Side-chain swaps in an antibody Fv modelled against a bacterial helix-turn-helix protein

Target, a bacterial helix-turn-helix domain-containing protein: MTEHTQNTIQTKKALTVNEASEYTGIGRNNLRKLITWQKIPVIRIGNKILIRSEVLDQFLKKNEGHNLKNKYEVIAV

Starting antibody Fv: VH: EVQLVQSGPELKKPGASVKVSCKASGYTFTTYEINWVRQAPGQGLEWMGWINTNFGDTTYADDFKGRFVFSLDTSVSTAYLQISSLKAEDTAVYYCERRNNVVNWGQGTLVTVSS VL: DIQVTQSPSSLSASVGDRVTITCITSTDVNSLLNWYQQKPGKVPKLLISGKNTLQPGVPSRFSGSGSGTDFTLTISSLQPEDVATYYCLQLKDETATFGQGTKVEIK

Co-folded model of the target and the binder:
Amino acid sequence: MTEHTQNTIQTKKALTVNEASEYTGIGRNNLRKLITWQKIPVIRIGNKILIRSEVLDQFLKKNEGHNLKNKYEVIAV
Amino acid sequence: EVQLVQSGPELKKPGASVKVSCKASGYTFTTYEINWVRQAPGQGLEWMGWINTNFGDTTYADDFKGRFVFSLDTSVSTAYLQISSLKAEDTAVYYCERRNNVVNWGQGTLVTVSS
Amino acid sequence: DIQVTQSPSSLSASVGDRVTITCITSTDVNSLLNWYQQKPGKVPKLLISGKNTLQPGVPSRFSGSGSGTDFTLTISSLQPEDVATYYCLQLKDETATFGQGTKVEIK
Repeated sequence: MTEHTQNTIQTKKALTVNEASEYTGIGRNNLRKLITWQKIPVIRIGNKILIRSEVLDQFLKKNEGHNLKNKYEVIAV
Repeated sequence: EVQLVQSGPELKKPGASVKVSCKASGYTFTTYEINWVRQAPGQGLEWMGWINTNFGDTTYADDFKGRFVFSLDTSVSTAYLQISSLKAEDTAVYYCERRNNVVNWGQGTLVTVSS
Repeated sequence: DIQVTQSPSSLSASVGDRVTITCITSTDVNSLLNWYQQKPGKVPKLLISGKNTLQPGVPSRFSGSGSGTDFTLTISSLQPEDVATYYCLQLKDETATFGQGTKVEIK
């Protein structure tokens, strides 16, 4: 085991919906619903949607104990 | 301070159309959904539906599919309710409500439909 | 559509009385039920969200309870300023339904 860990200098700050799904464990369809419900803010580049990793971290923390399939149970970030 | 300021009262004849406005301030308009709620004189509250203020997607309650249309002008942070082919039973106060983590109401707009 | 039956439609009680208002939903709403207060001539005000979460600035004499399909708003000691119509609102899924309202008066 090496004693130093090389941290990636570039941390991916903005994720596609697919990447956000892998990052959070939330299914792509549920993420798209959460975006449609205005629970997760996004950055738009034309037709492309990006989600900041920090926003996803805050979202997960705020929603511990909440059912993300129920629109009004989800706490928006 | 968050405010939703609605347009003034309307007096219309049956068959006309009306467009109620709901101007938002004190927050980023495109981050909170806008719901519309109706209250006929002396009656209870009726949820009409909501609009996504970022993408414009709408959901209408069953009784409000048809003559009722939600729309937006995000350049002026304003949501609209348009009612076409007005009927006497459309006489009511119409509220806009922003809803997400917190709930704020507009002051209501009285629409009166009479011959 | 989820039906909501609110009872009673009206009640009259004395200052200091315990007041109970009930909403019954046609299906389990996963505790997604809010309570609103509308004083005469005023816009509605959210009192309780998620069946039992008291909103900031709402007096502690208001409380909510229930589960499944049966939900209750309780005013432990009715005050003159509580004269209003109270509504429940179910919020399961992407639609919503108000109860018919309960008018509360002081006698």

The site comprised helical residues (Lys33, Ile35 to Trp37, Lys71 to Glu73), strand residues (Arg44, Ile49) and neighboring loops, including Gln38. All structures and binding effects described here were predicted by computation, not measured. Antibody residues carry H: for the heavy chain or L: for the light chain and are numbered sequentially along each; target residues have no prefix. Each variant was built on and compared with the current lead, initially the starting Fv.

The first variant, H:Thr31Val + H:Glu33Gln + H:Thr53Ile, was strongly disfavored by the calculation. In the starting Fv, H:Thr31 of CDR-H1 only grazed Gln38, but H:Glu33 formed a salt bridge with Lys71 and a hydrogen bond to Tyr72, and H:Thr53 of CDR-H2 bonded to Gln38 through both backbone and side chain. The variant could not be placed reliably on the target. Removing a charge and a bonding hydroxyl together may have been responsible.

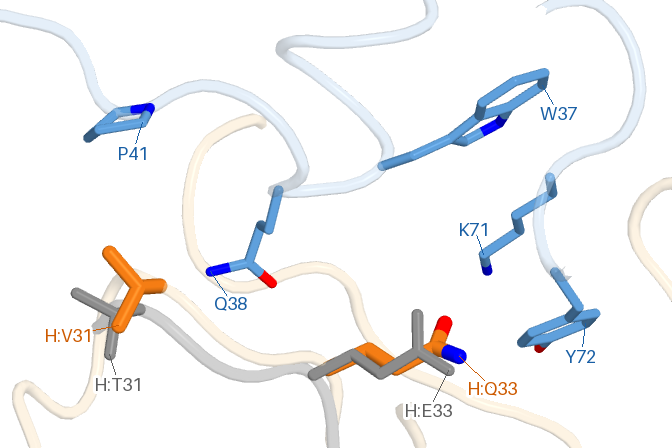
H:Glu33Gln and H:Thr31Val, overlaid on the starting pose near Gln38, Lys71 and Tyr72, with old side chains in gray, new ones in orange and target residues in blue. Each close-up shows one of several predicted models, with close polar atoms joined by dashes; a bond that most other predictions lack is treated as absent in the text.

H:Glu33Gln + L:Leu91Met was also heavily disfavored, and its binding mode was uncertain. L:Leu91 of CDR-L3 had rested against Tyr72, so both swaps altered partners of the same ring. Glutamine has the shape of glutamate but cannot form a salt bridge, making the charge a plausible, though unisolated, factor.

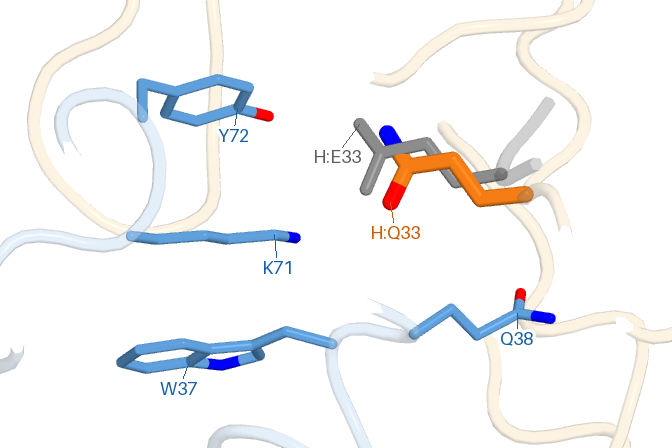
H:Glu33Gln with target Trp37, Gln38, Lys71 and Tyr72.

The calculation strongly disfavored H:Trp50Glu on its own. This CDR-H2 tryptophan had lain against Trp37 and Lys71, and without it no dependable pose emerged. A carboxylate might seem a good partner for lysine, but the position appeared to need the broad indole surface, which can cover both an aromatic ring and a lysine's hydrocarbon stem.

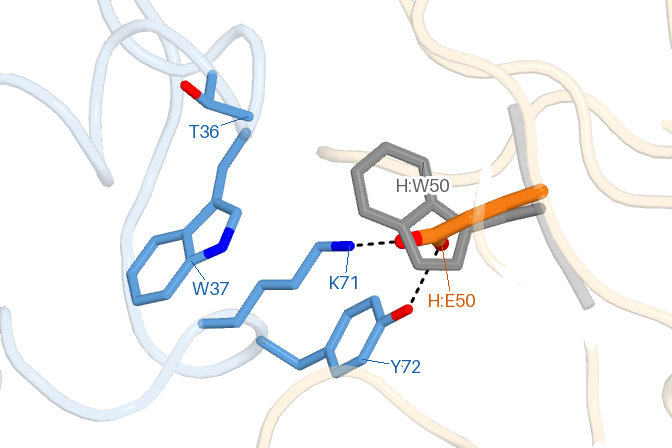
H:Trp50Glu with target Thr36, Trp37, Lys71 and Tyr72.

H:Thr31Arg + L:Thr95Ile was favored and became the current lead. Where threonine had merely brushed Gln38, the longer H:Arg31 lay against Pro41 and hydrogen-bonded to the backbone of Val77. In CDR-L3, position 95 went from marginal contact with Tyr72 to no persistent contact. The new contacts suggested that arginine supplied the gain, although neither swap was tested alone.

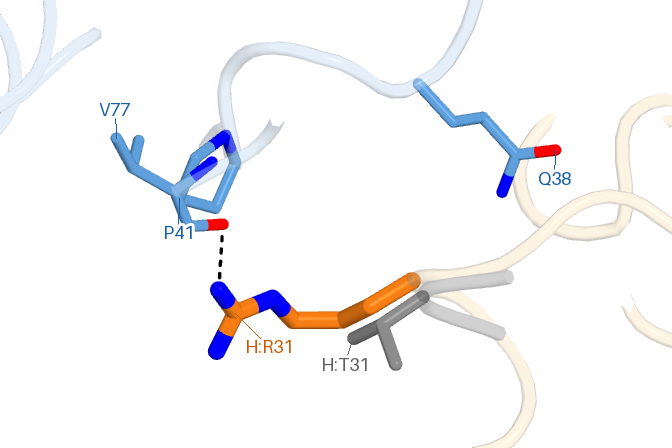
H:Thr31Arg with target Gln38, Pro41 and Val77.

H:Asn52Glu + H:Thr53Gln was disfavored by a wide margin. H:Asn52 had bonded to the Thr36 backbone and leaned on Gln38, which H:Thr53 also held. The variant had no trustworthy pose. Both replacements were longer, and glutamate cannot donate a hydrogen bond, so they may have fitted poorly where short polar groups had sat close to the target.

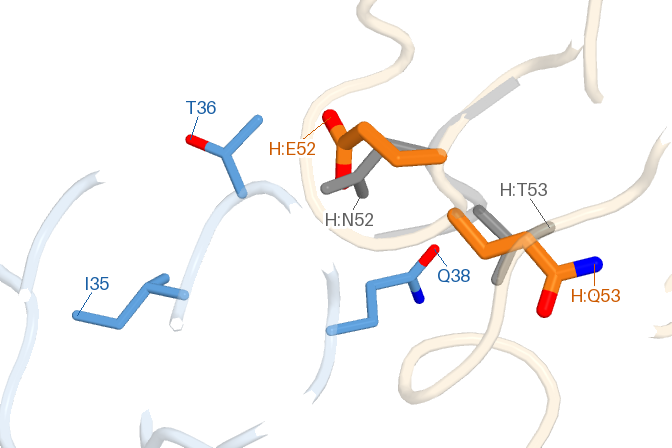
H:Asn52Glu and H:Thr53Gln, overlaid on the earlier design's pose near Ile35, Thr36 and Gln38.

The calculation disfavored H:Asn54Gly + H:Phe55Val + L:Leu91Asn. In CDR-H2, glycine gave up the backbone and side-chain hydrogen bonds from H:Asn54 to Arg44. H:Phe55 had covered Val42, Arg44 and Ile49, whereas valine reached only Arg44. L:Asn91 still met Tyr72. Elsewhere, H:Trp50 lost its packing on Trp37 and Lys71, and H:Asn100 its bond to the Gln38 backbone, suggesting that the disturbance had spread.

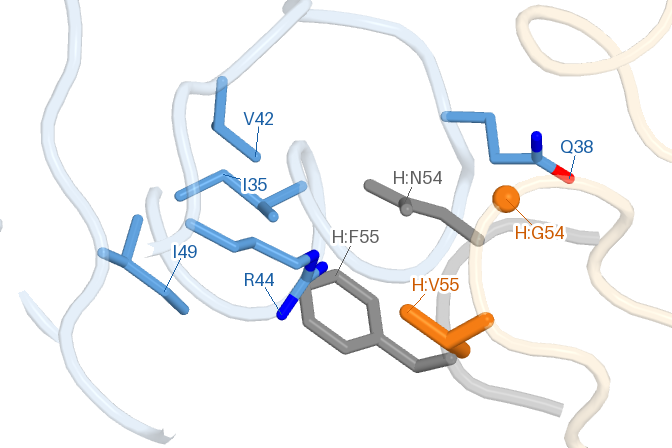
H:Phe55Val and H:Asn54Gly with target Ile35, Gln38, Val42, Arg44 and Ile49.

The single swap H:Asp57Ile was favored by the calculation and was carried forward. Aspartate at this CDR-H2 position had scarcely reached Thr36, while isoleucine packed against it. A branched hydrocarbon probably suited the threonine's methyl group better than a carboxylate, which is costly to strip of water without a partner.

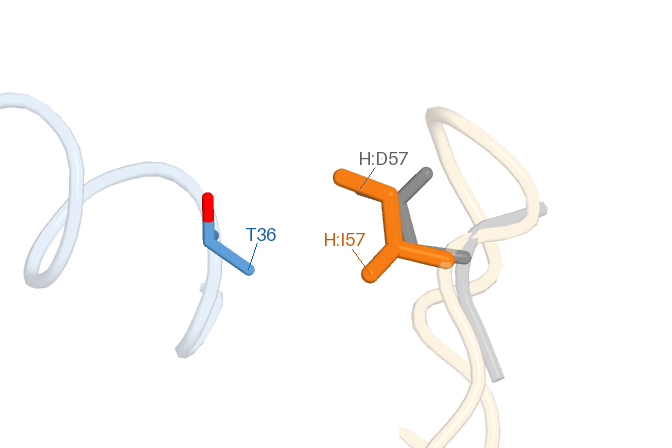
H:Asp57Ile with target Thr36.

H:Trp50Arg + L:Leu32Phe + L:Leu91Asn was sharply disfavored, leaving no reliable model of the complex. In the current lead, H:Trp50 contacted Thr36, Trp37 and Lys71, L:Leu32 of CDR-L1 contacted Glu73, and L:Leu91 contacted Tyr72. Given the result with glutamate, loss of the indole was the likeliest cause, perhaps compounded by a positive charge beside Lys71.

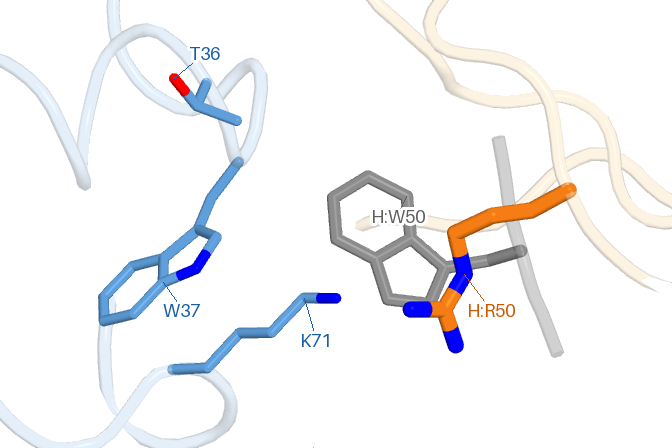
H:Trp50Arg with target Thr36, Trp37 and Lys71.

H:Arg31Met + H:Glu33Gln was disfavored as well. Methionine kept the packing on Pro41 but lost the bond to Val77. H:Gln33 retained a backbone hydrogen bond to Gln38, but the Lys71 salt bridge became an ordinary hydrogen bond and the bond to Tyr72 disappeared. Glutamine was thus compatible with a bound pose, and the decline probably reflected weaker polar contacts at either or both positions.

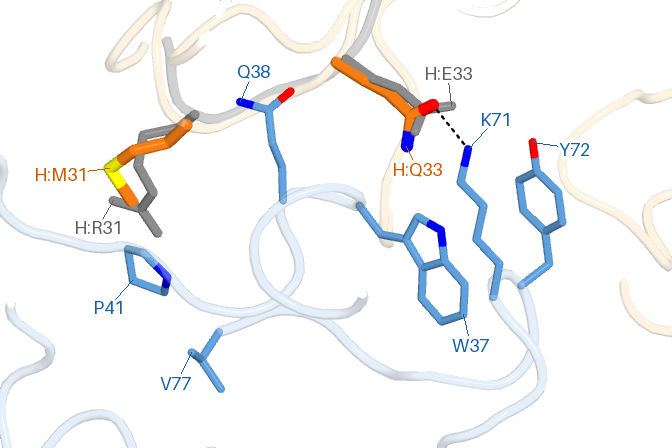
H:Glu33Gln and H:Arg31Met with target Gln38, Pro41, Lys71, Tyr72 and Val77.

For H:Thr53Ala + H:Asn101Ser + L:Leu32Phe, the calculation was strongly unfavorable. Alanine kept only the backbone bond to Gln38. H:Asn101 of CDR-H3 had packed on Ala76 and bonded to its backbone, but the shorter serine made no lasting contact. L:Phe32 met Glu73 as leucine had. H:Glu33 and H:Arg99 also lost hold of Tyr72, and H:Asn100 of the Gln38 backbone. Trimming the polar side chains may have loosened the interface, though the bulkier phenylalanine could have contributed.

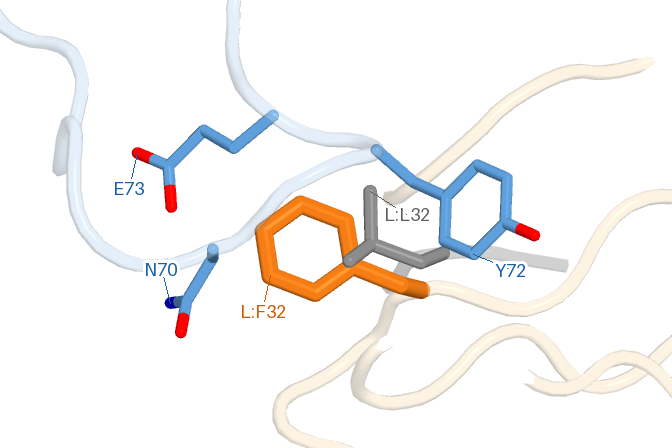
L:Leu32Phe with target Asn70, Tyr72 and Glu73.

L:Asp93Gly was neither favored nor disfavored, and was not retained. Both residues at this CDR-L3 position only skimmed Lys71 and Tyr72. The bond from H:Glu33 to Tyr72 vanished without evident cost, suggesting that it was dispensable.

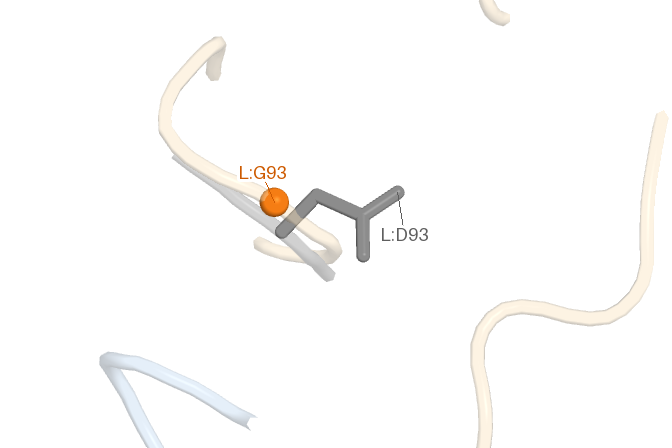
L:Asp93Gly, with no target residue near enough to be drawn.

The calculation was likewise indifferent to L:Leu33Val, so the current lead stood. Neither side chain at this CDR-L1 position engaged the target consistently.

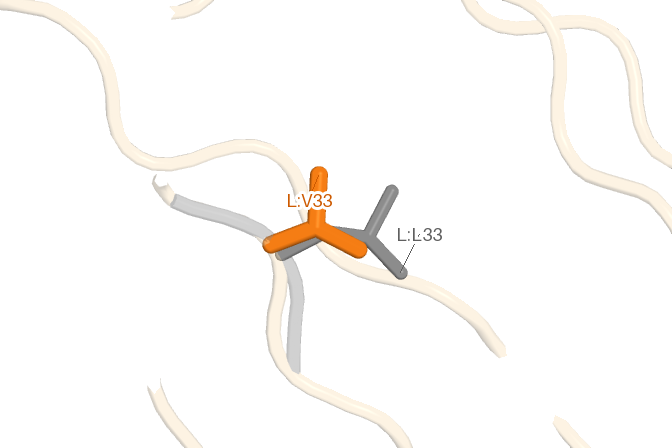
L:Leu33Val, shown without target residues because none lay close by.

H:Arg31Phe + H:Phe55Leu + L:Leu91Met was strongly disfavored. H:Phe31 packed on Pro41 but, like methionine, did not bond to Val77. H:Leu55, like valine, kept Arg44 while losing Val42 and Ile49, which implied that a smaller aliphatic group could not span this hydrophobic patch. L:Met91 stayed against Tyr72, but L:Glu94 lost its salt bridge to Lys33. The share of each swap was unresolved.

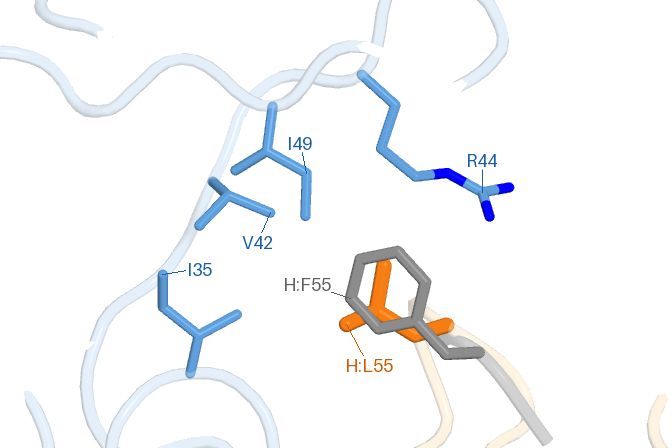
H:Phe55Leu with target Ile35, Val42, Arg44 and Ile49.

The calculation favored H:Arg99His + L:Leu33Val + L:Asp93Gly, and the current lead took on all three swaps. In CDR-H3, histidine only grazed Tyr72, on which arginine had packed. L:Val33 remained away from the target and L:Gly93 at its fringe. L:Asn30 gained packing on Asn70, while the H:Glu33 bond to Tyr72 and the H:Trp50 contact with Thr36 were lost. Since each light-chain swap had been neutral alone, histidine or the combination was presumably responsible, but the contacts did not clearly explain the gain.

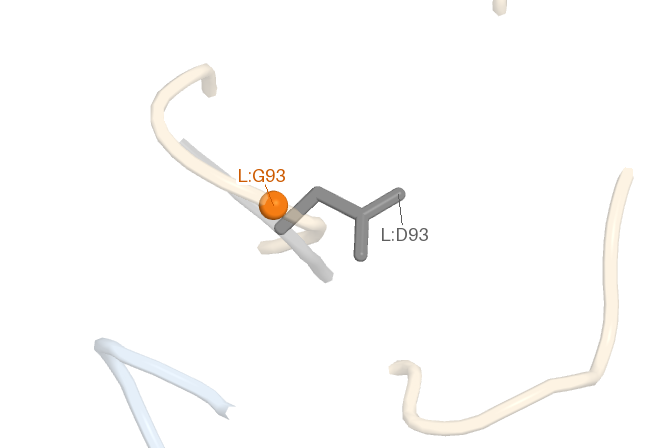
L:Asp93Gly in this combination, with no target residue within drawing range.

H:Ile57Val left the calculated outcome essentially unchanged and was not adopted. Valine packed on Thr36 as isoleucine had, suggesting that a small branched hydrophobe was sufficient.

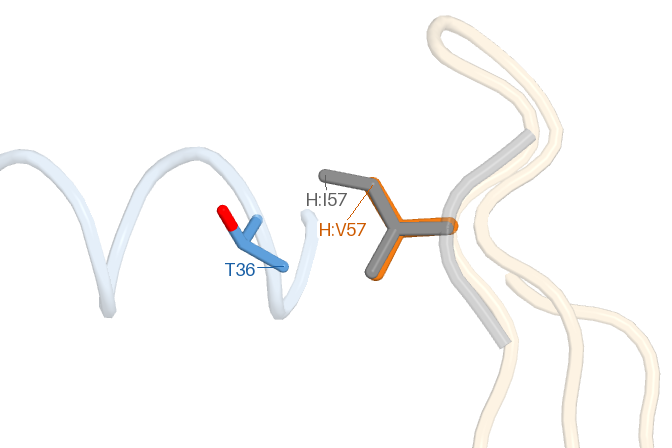
H:Ile57Val with target Thr36.

The best design overall carried H:Thr31Arg + H:Asp57Ile + H:Arg99His + L:Leu33Val + L:Asp93Gly + L:Thr95Ile. The calculation favored it strongly over the starting Fv, and its interface was predicted with confidence.

Final antibody Fv: VH: EVQLVQSGPELKKPGASVKVSCKASGYTFTRYEINWVRQAPGQGLEWMGWINTNFGITTYADDFKGRFVFSLDTSVSTAYLQISSLKAEDTAVYYCERHNNVVNWGQGTLVTVSS VL: DIQVTQSPSSLSASVGDRVTITCITSTDVNSLVNWYQQKPGKVPKLLISGKNTLQPGVPSRFSGSGSGTDFTLTISSLQPEDVATYYCLQLKGEIATFGQGTKVEIK

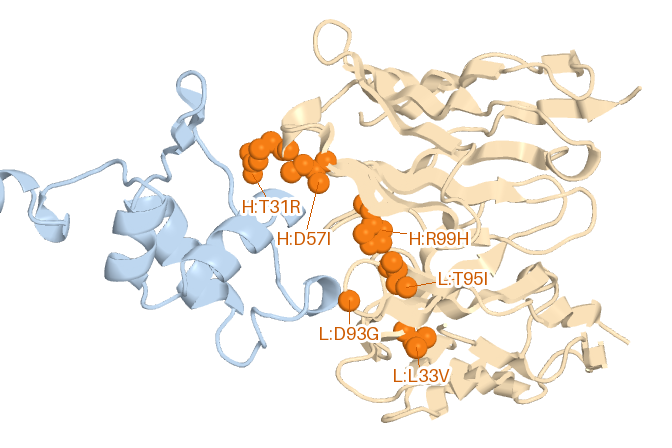
The whole final complex, with the target in pale blue, the antibody in pale orange and side chains that differ from the start as orange spheres.

Against this target, the predictions favored aromatic packing surrounded by well-placed polar groups. H:Trp50 covered Trp37 and Lys71, and H:Phe55 covered Ile35, Val42, Arg44 and Ile49. Acidic side chains at H:33 and L:94 paired with Lys71 and Lys33, respectively. Short polar residues, H:Asn52, H:Thr53, H:Asn54, H:Asn100 and H:Asn101, supplied hydrogen bonds to Thr36, Gln38, Lys39, Arg44 and Ala76. At the edges, the preferred designs had a long hydrogen-bond donor at H:31 reaching Val77 and isoleucine or valine at H:57 against Thr36, while L:Leu32 and L:Leu91 flanked Tyr72. The clearest change to avoid was replacing H:Trp50 with a charged residue. Variants that neutralized H:Glu33, shrank H:Phe55, made H:31 hydrophobic or altered the short polar residues were also disfavored, although those swaps were only ever assessed in combination.